The target is a ferrous iron transporter FeoA-like domain-containing protein from Bacillota.

Target sequence: MKTLKEAKVKETVIVTAVHGSGAIKRRVMDMGITKGVQIYVRKVAPLGDPIEITVRNYELSIRKADAEIIQVETA

Starting nanobody, numbered sequentially along the chain: DVQLVESGGGLVQPGGSLRLSCAASGDTFSIFMMGWYRQAPGKQRELVATILSIGATKYADSVKGRFTISRDNAKNTVYLQMNSLRPEDTAVYYCNAISYTEDDDEYDYWGQGTLVTVSS

The predicted pose of the binder on its target:
């Protein structure tokens, strides 16, 4: 299973599932990260956290721990 | 289900201002994005502005600097402040809300629309 955490800089991925529950899942979904959405990885800070992404043409930052619950495939 | 009720449309002179409101009710806890679209006669519906529940905003190029979208999360209400209105802003303005589902999908809801007419 590939997650957004494993996506490379300048990679575009497609969300296949959002795992987890409760506050963590809600935080991810509230960023507009739903099944079928494209995410572009713009850059990754040292140590892999945070990850800077583009989703729905929004530029957002996501923590590594939140990225782990986002199952993806390469676009 | 989610119900959306728009208000604030009307007739205004060029250069004037209007503020649209859209109140969401029902099963609103999963709404993650709200926005405004507009449709002028004979044209396709187009994006005006969107806002995520986390506060991030996006605007059509044609309205940047003139329109401001905002959201009151406690009231599940989105606003569109429209300044420096032009005749080409004349359209029916539709509120849109998107919620996430238990299968990580999304579901769109639409309001009935509110007419904005910009004319002398």
């Amino acid at each position: 299973m590939k997650t957004l955490k494993e996506a490379k800089v300048k990679e575009t991925v497609i969300v296949t599932a959002v795992h987890g529950s409760g506050a963590i899942k809600r935080r991810v979904m509230d960023m507009g990260i739903t099944k079928g959405v494209q995410i572009y990885v713009r850059k990754v800070a040292p140590l892999g956290d945070p990850i800077e992404i583009t989703v729905r043409n929004y530029e957002l930052s996501i923590r590594k721990a939140d990225a782990e619950i986002i199952q993806v495939e390469t676009a | 289900d989610v119900q959306l009720v728009e208000s604030g449309g009307g007739l205004v002179q060029p250069g004037g201002s209007l503020r649209l409101s859209c109140a969401a009710s029902g099963d609103t806890f999963s709404i993650f994005m709200m926005g405004w679209y507009r449709q002028a006669p004979g044209k396709q519906r187009e994006l005006v502005a969107t806002i995520l529940s986390i506060g991030a905003t996006k605007y059509a190029d044609s309205v940047k600097g003139r329109f401001t979208i905002s959201r009151d999360n406690a009231k599940n209400t989105v606003y569109l402040q429209m300044n420096s209105l032009r005749p080409e802003d004349t359209a029916v303005y539709y509120c849109n809300a998107i919620s996430y589902t238990e299968d990580d999908d999304e579901y769109d809801y639409w309001g009935q629309g509110t007419l904005v007419t910009v004319s002398s």

Every structure and binding outcome here comes from computation, and none has been measured.

## Design 1: L52F

In the starting nanobody, which serves as the first reference, L52 of CDR2 rests against target M31, Y58 and L60. With phenylalanine in its place, the modelled interface deteriorates sharply. No reliable bound arrangement emerges, so there are no new contacts to read. This hydrophobic patch may lack room for a rigid aromatic ring.

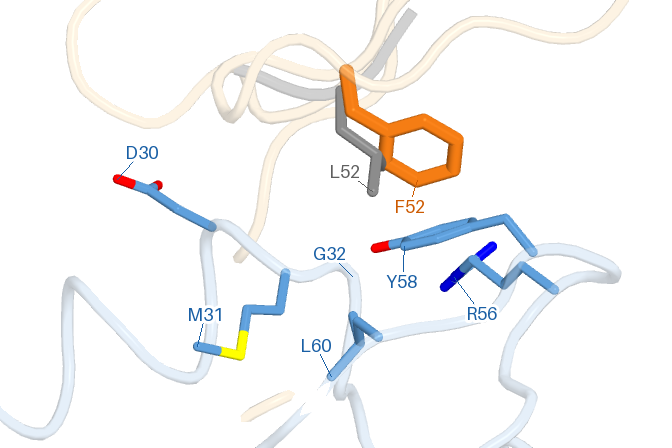
L52F near target M31, Y58 and L60, with the old side chain in gray, the new one in orange and target residues in blue. The close-ups each come from a single predicted structure, whose polar contacts are dashed; the text counts only contacts that most of the models share.

## Design 2: F29L

F29 in CDR1 makes a backbone hydrogen bond to target R26. The replacement F29L is predicted to be tolerated, with no real gain, and the reference stays. Leucine has no persistent contact with the target, while binder D104 picks up a contact with target K35. The ring at position 29 appears to contribute little.

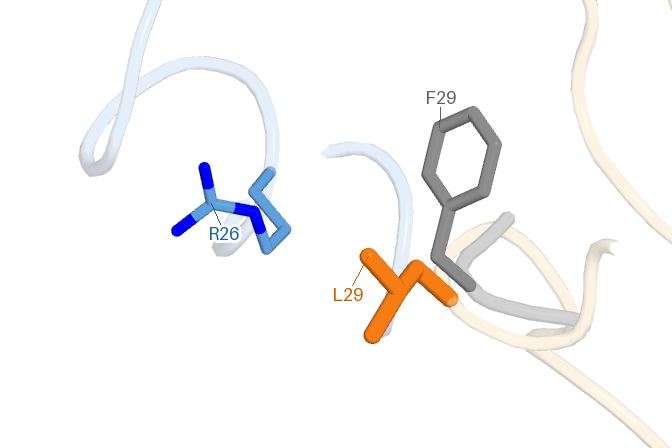
F29L shown with target R26.

## Design 3: F32L

Binder F32, also in CDR1, lies across target D30, G32, T34 and R56. Computed binding goes down steeply when it becomes leucine, and the nanobody can no longer be placed on the target with confidence. A flat ring can cover the exposed backbone at a glycine and the neighboring side chains, which the smaller, branched leucine probably cannot.

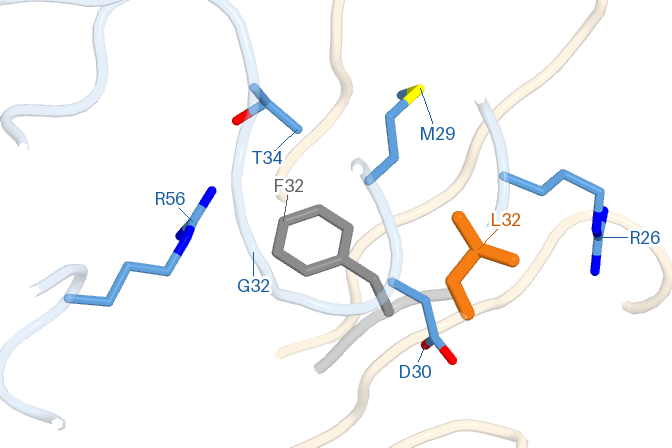
F32L among target D30, G32, T34 and R56.

## Design 4: I54V

I54V removes a methylene group from a CDR2 residue that touches target D30 and M31. It is computed to be unfavorable and is dropped. Valine reaches the same residues, and binder S53 gains hydrogen bonds to target D30, while binder D104 stops resting against target V18. The shorter side chain may fill the space beside the methionine less well, though the contacts do not settle this.

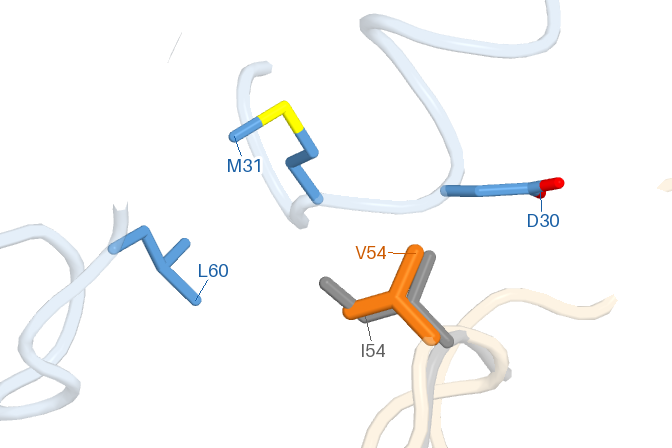
I54V beside target D30, M31 and L60.

## Design 5: K58G

Binder K58 in CDR2 hydrogen-bonds to the backbone of target R56 and leans on target Y58. Replacing it with glycine leaves computed binding about level, so the lysine is retained. Glycine loses the hydrogen bond and only grazes the tyrosine. The lysine's contacts seem to be worth little, as is common for a flexible, solvent-exposed side chain.

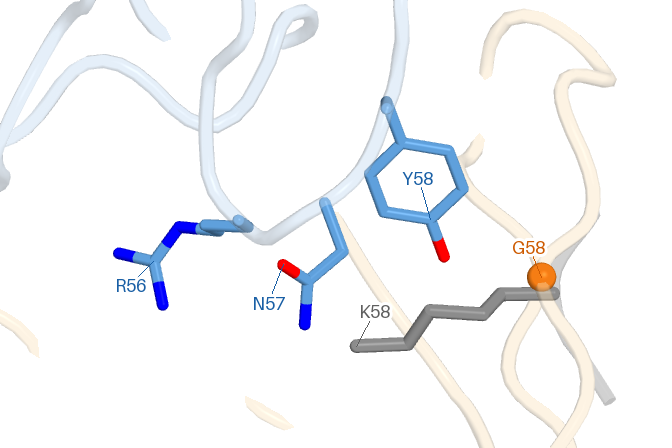
Binder K58G with target R56, N57 and Y58.

## Design 6: T57V

Binder T57 in CDR2 has only a glancing contact with target Y58. Valine is predicted to be tolerated here, without displacing the reference. Its contact with the tyrosine is just as faint, and binder D104 gains a contact with target K35. Valine has nearly the shape of threonine, so the result suggests that the hydroxyl is dispensable.

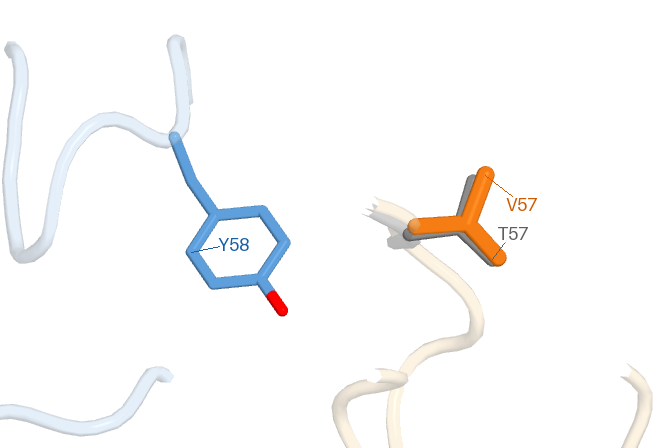
Binder T57V next to target Y58.

## Design 7: A56P

Binder A56, in CDR2, sits against target Y58. With proline there the modelled interface improves, and A56P becomes the reference. Proline keeps the tyrosine contact. Elsewhere, binder D104 now touches target K35, and binder K58 gives up its hydrogen bond to the backbone of target R56. The likely benefit is more nonpolar surface against the aromatic ring, perhaps helped by a stiffer loop.

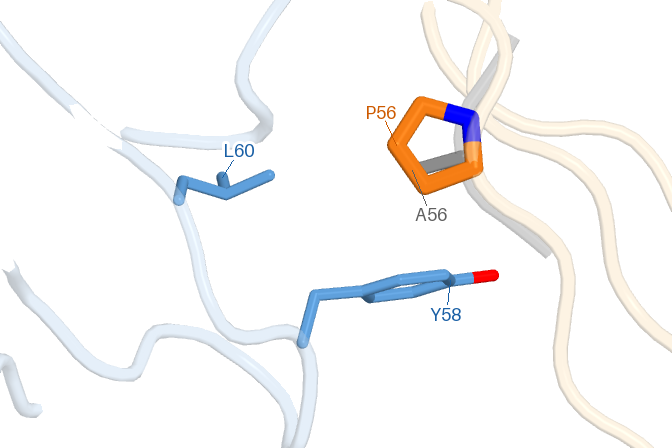
Binder A56P against target Y58 and L60.

## Design 8: S53Y

S53Y puts a large aromatic side chain at a CDR2 position that only brushes target D30. Computed binding goes down, and serine stays. The tyrosine makes fuller contact with the aspartate, but to no advantage. One possible reason is that the ring shields a charged group from water without supplying a hydrogen bond in return.

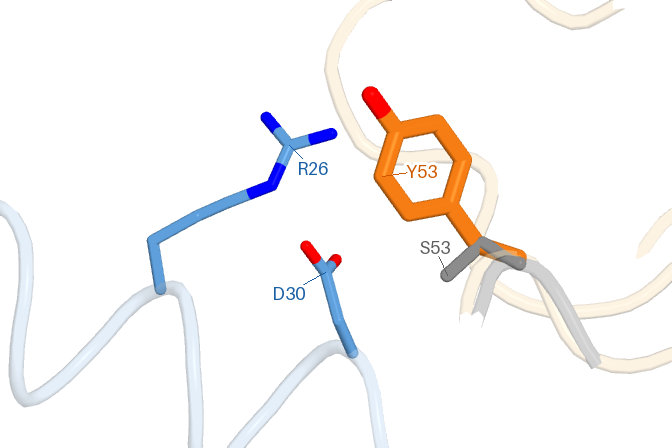
S53Y near target R26 and D30.

## Design 9: T57N

Binder T57, still only skimming target Y58, is changed to asparagine. This is predicted to be severely damaging and is not kept. The asparagine is equally marginal at the interface, but contacts shift elsewhere. Binder L52, S53 and I54 gain contacts with target M31, D30 and R27, respectively, while binder K58 leaves target N57 and binder D103 and D104 lose contacts with target K35. Since valine is tolerated, a beta-branched side chain may be needed here to hold the shape of CDR2.

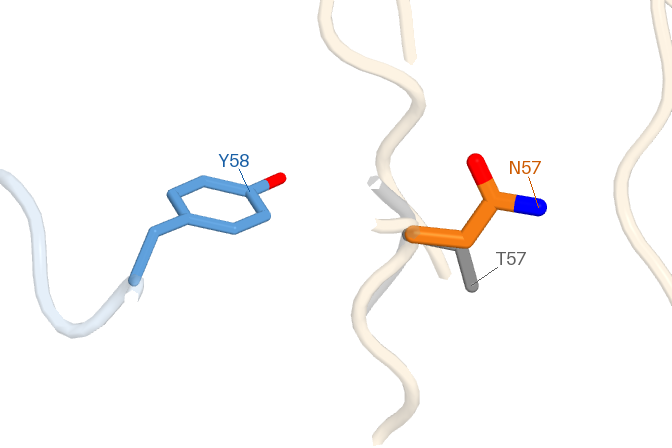
Binder T57N next to target Y58.

## Design 10: M33E

In the reference, M33 of CDR1 lies against target Y58. Glutamate at this position is computed to be favorable, making A56P+M33E the new reference. E33 keeps the contact and adds a hydrogen bond to the tyrosine. Binder P56 now reaches target L60, and binder K58 recovers its bond to the backbone of target R56. Glutamate probably suits this spot because it offers a reach similar to methionine's, with a good acceptor for the tyrosine hydroxyl at its tip.

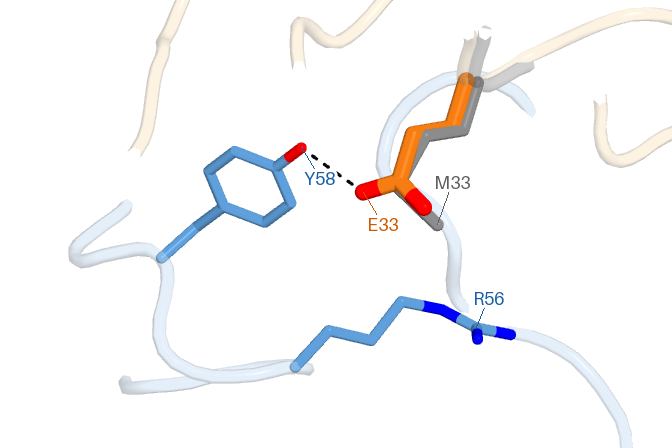
M33E with target R56 and Y58.

## Design 11: D105V

D105 in CDR3 makes only light contact with target T34 and K35. The modelled interface deteriorates with D105V, so the aspartate remains. Valine has no lasting contact with the target, and binder D104 trades a contact with target V18 for one with target M29. Removing a negative charge near a lysine could account for the loss, as could a change in the loop's shape.

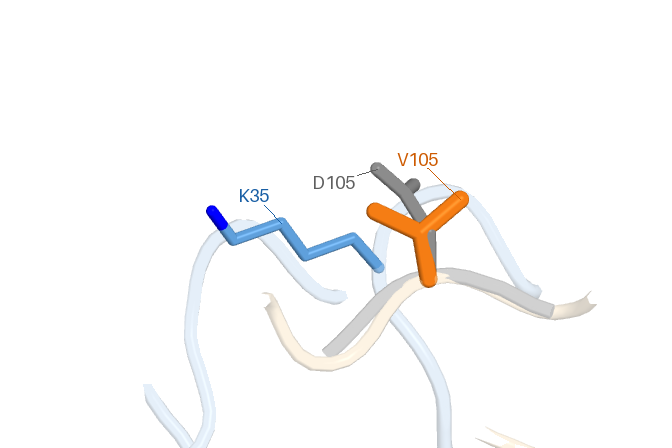
D105V near target K35.

## Design 12: E106S

E106 in CDR3 hydrogen-bonds to target T34 and forms a salt bridge with target R56. When it is shortened to serine, computed binding goes up, and the reference becomes A56P+M33E+E106S. Serine sits against the threonine and hydrogen-bonds to the arginine. Binder D104 leaves target V18 and meets target M29. A small polar residue may let the loop settle more comfortably while still engaging the arginine, and the salt bridge appears not to be required.

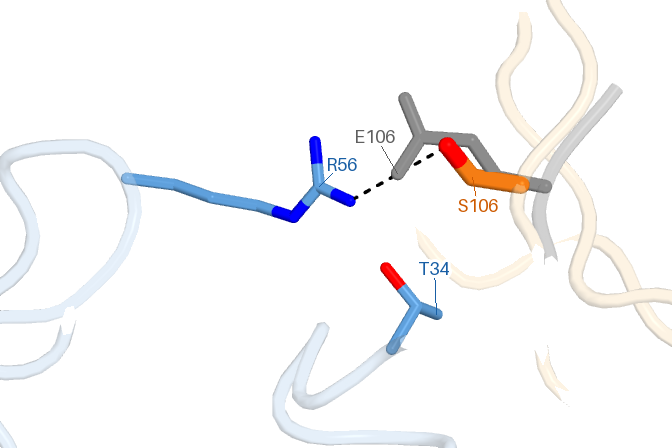
E106S with target T34 and R56.

## Design 13: F29Y

Binder F29 now lies against target R26 as well as making its backbone hydrogen bond to it. Adding a hydroxyl through F29Y leaves the modelled interface about as good as before, and the reference holds. Tyrosine keeps only a faint contact with the arginine. As with leucine, weakening this contact costs little, which suggests a peripheral position.

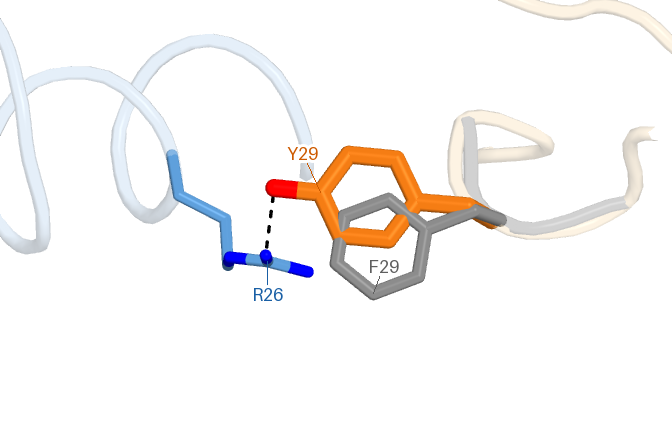
F29Y shown with target R26.

## Design 14: L52R

L52R introduces a long, charged side chain where the binder's leucine currently nestles against target Y58 and L60. It is computed to be strongly unfavorable and is discarded. Arginine still touches the tyrosine and hydrogen-bonds to the backbone of target M31, but it loses target L60. Binder K58 and D104 gain hydrogen bonds to the target backbone, yet binder E33 loses its bond to target Y58, binder F32 leaves target T34, and binder P56 leaves target L60. Taken with L52F, this points to a snug nonpolar site where larger side chains disturb their neighbors.

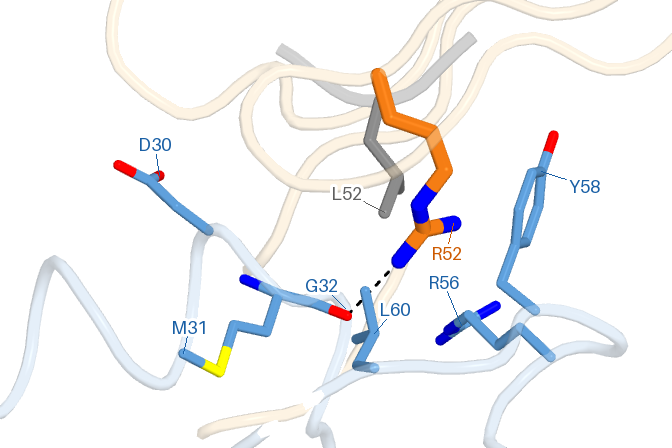
L52R near target M31, Y58 and L60.

## Design 15: E33I

Binder E33, which rests on target Y58 and hydrogen-bonds to it, is replaced with isoleucine. Computed binding goes down by a wide margin, so glutamate stays. Isoleucine makes only glancing contact with target R56 and Y58, and binder D104 exchanges its contact with target M29 for a bond to the backbone of target V18. Both methionine and glutamate lie well against the tyrosine, so the position seems to need a long side chain without a beta branch, ideally one that accepts a hydrogen bond.

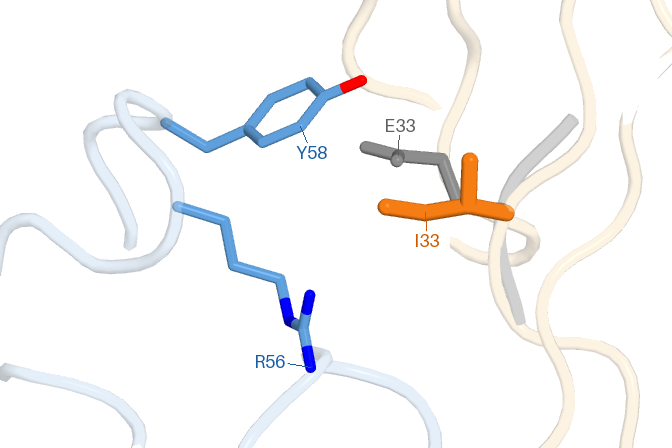
E33I with target R56 and Y58.

## Design 16: S106W

Binder S106 touches target T34 and hydrogen-bonds to target R56. Tryptophan in its place is predicted to be damaging and is not carried forward. It keeps the threonine contact but loses the bond to the arginine, and binder D104 shifts from target M29 back to target V18. Serine outperforms both glutamate and tryptophan, which suggests that the site prefers a compact polar group.

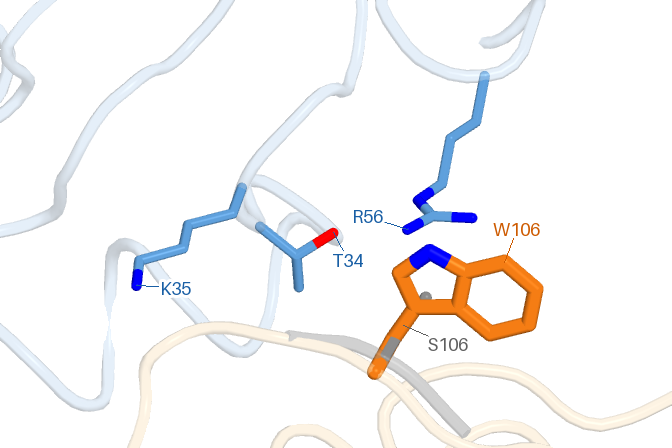
S106W beside target T34, K35 and R56.

## Design 17: D103N

D103 in CDR3 makes a backbone hydrogen bond to target K35. Its neutral counterpart, asparagine, is predicted to be tolerated, and the reference is unchanged. The bond persists, and binder D104 again moves from target M29 to target V18. An interaction through the backbone plausibly has little need of the side chain's charge.

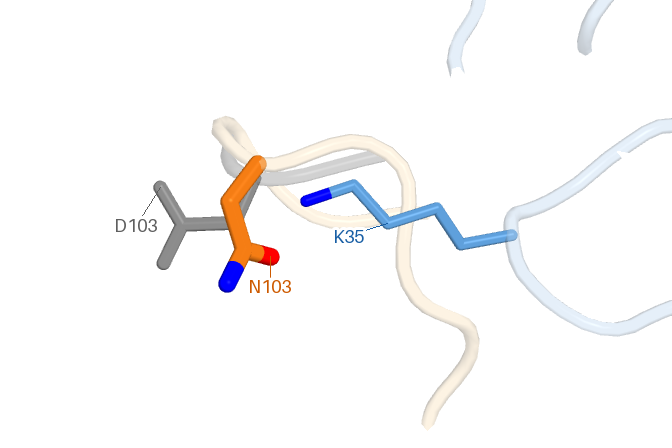
D103N next to target K35.

## Design 18: P56F

Binder P56 lies against target Y58 and L60. With P56F, computed binding goes neither up nor down appreciably, and proline is retained. Phenylalanine touches the same target residues, while binder D104 loses its contact with target M29. That such different rings do equally well suggests that nonpolar coverage matters more here than proline's rigidity, and that there is room for bulk.

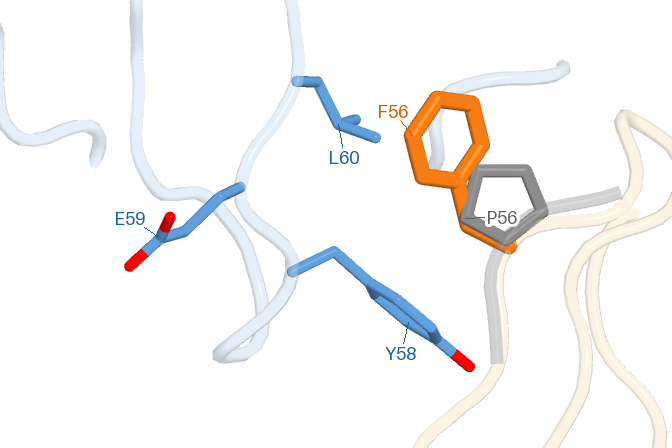
Binder P56F with target Y58, E59 and L60.

## The resulting nanobody

The best design overall is M33E+A56P+E106S. Its modelled interface is greatly improved over the starting one and is predicted with confidence.

Final sequence: DVQLVESGGGLVQPGGSLRLSCAASGDTFSIFEMGWYRQAPGKQRELVATILSIGPTKYADSVKGRFTISRDNAKNTVYLQMNSLRPEDTAVYYCNAISYTEDDDSYDYWGQGTLVTVSS

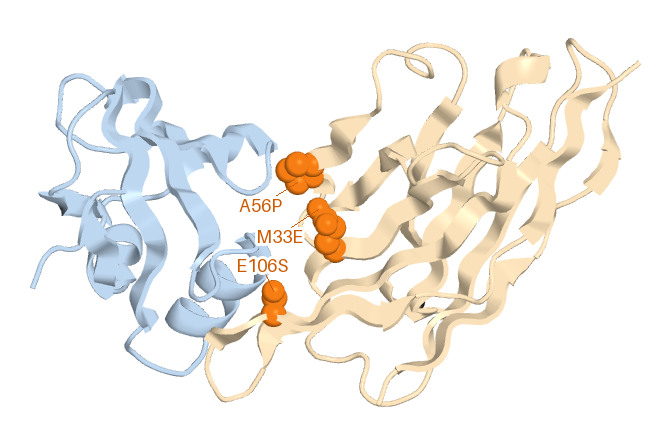
The whole final complex, with the target in pale blue, the binder in pale orange and the side chains that differ from the start as orange spheres.

## What this target wants

The predictions favor a binder that surrounds target Y58 and covers the adjacent L60. That means leucine at binder position 52, a nonpolar ring such as proline or phenylalanine at 56, and glutamate at 33 to hydrogen-bond to the tyrosine. They also favor phenylalanine at binder position 32, spanning target D30, G32, T34 and R56, and isoleucine over valine at 54, beside target M31. Binder position 57 hardly contacts the target but appears to need a beta-branched residue.

In CDR3, the predictions favor a small polar residue at 106, next to target T34 and R56, and aspartate over valine at 105, near target K35. Binder D104 forms a salt bridge with target K25 and a backbone hydrogen bond with target K35, binder Y100 meets target R26 and M29, and binder T50 hydrogen-bonds to target Y58. None of these is varied here, so their importance is untested. Binder positions 29, 58 and 103 accept the replacements tried.

The largest predicted losses come from a bulkier or charged residue at binder position 52, leucine at 32, isoleucine at 33 and asparagine at 57. Large aromatics at 53 and 106 are also best avoided. Added contacts alone are a poor guide, since the predictions seem to favor side chains that fit the space and leave neighboring interactions intact.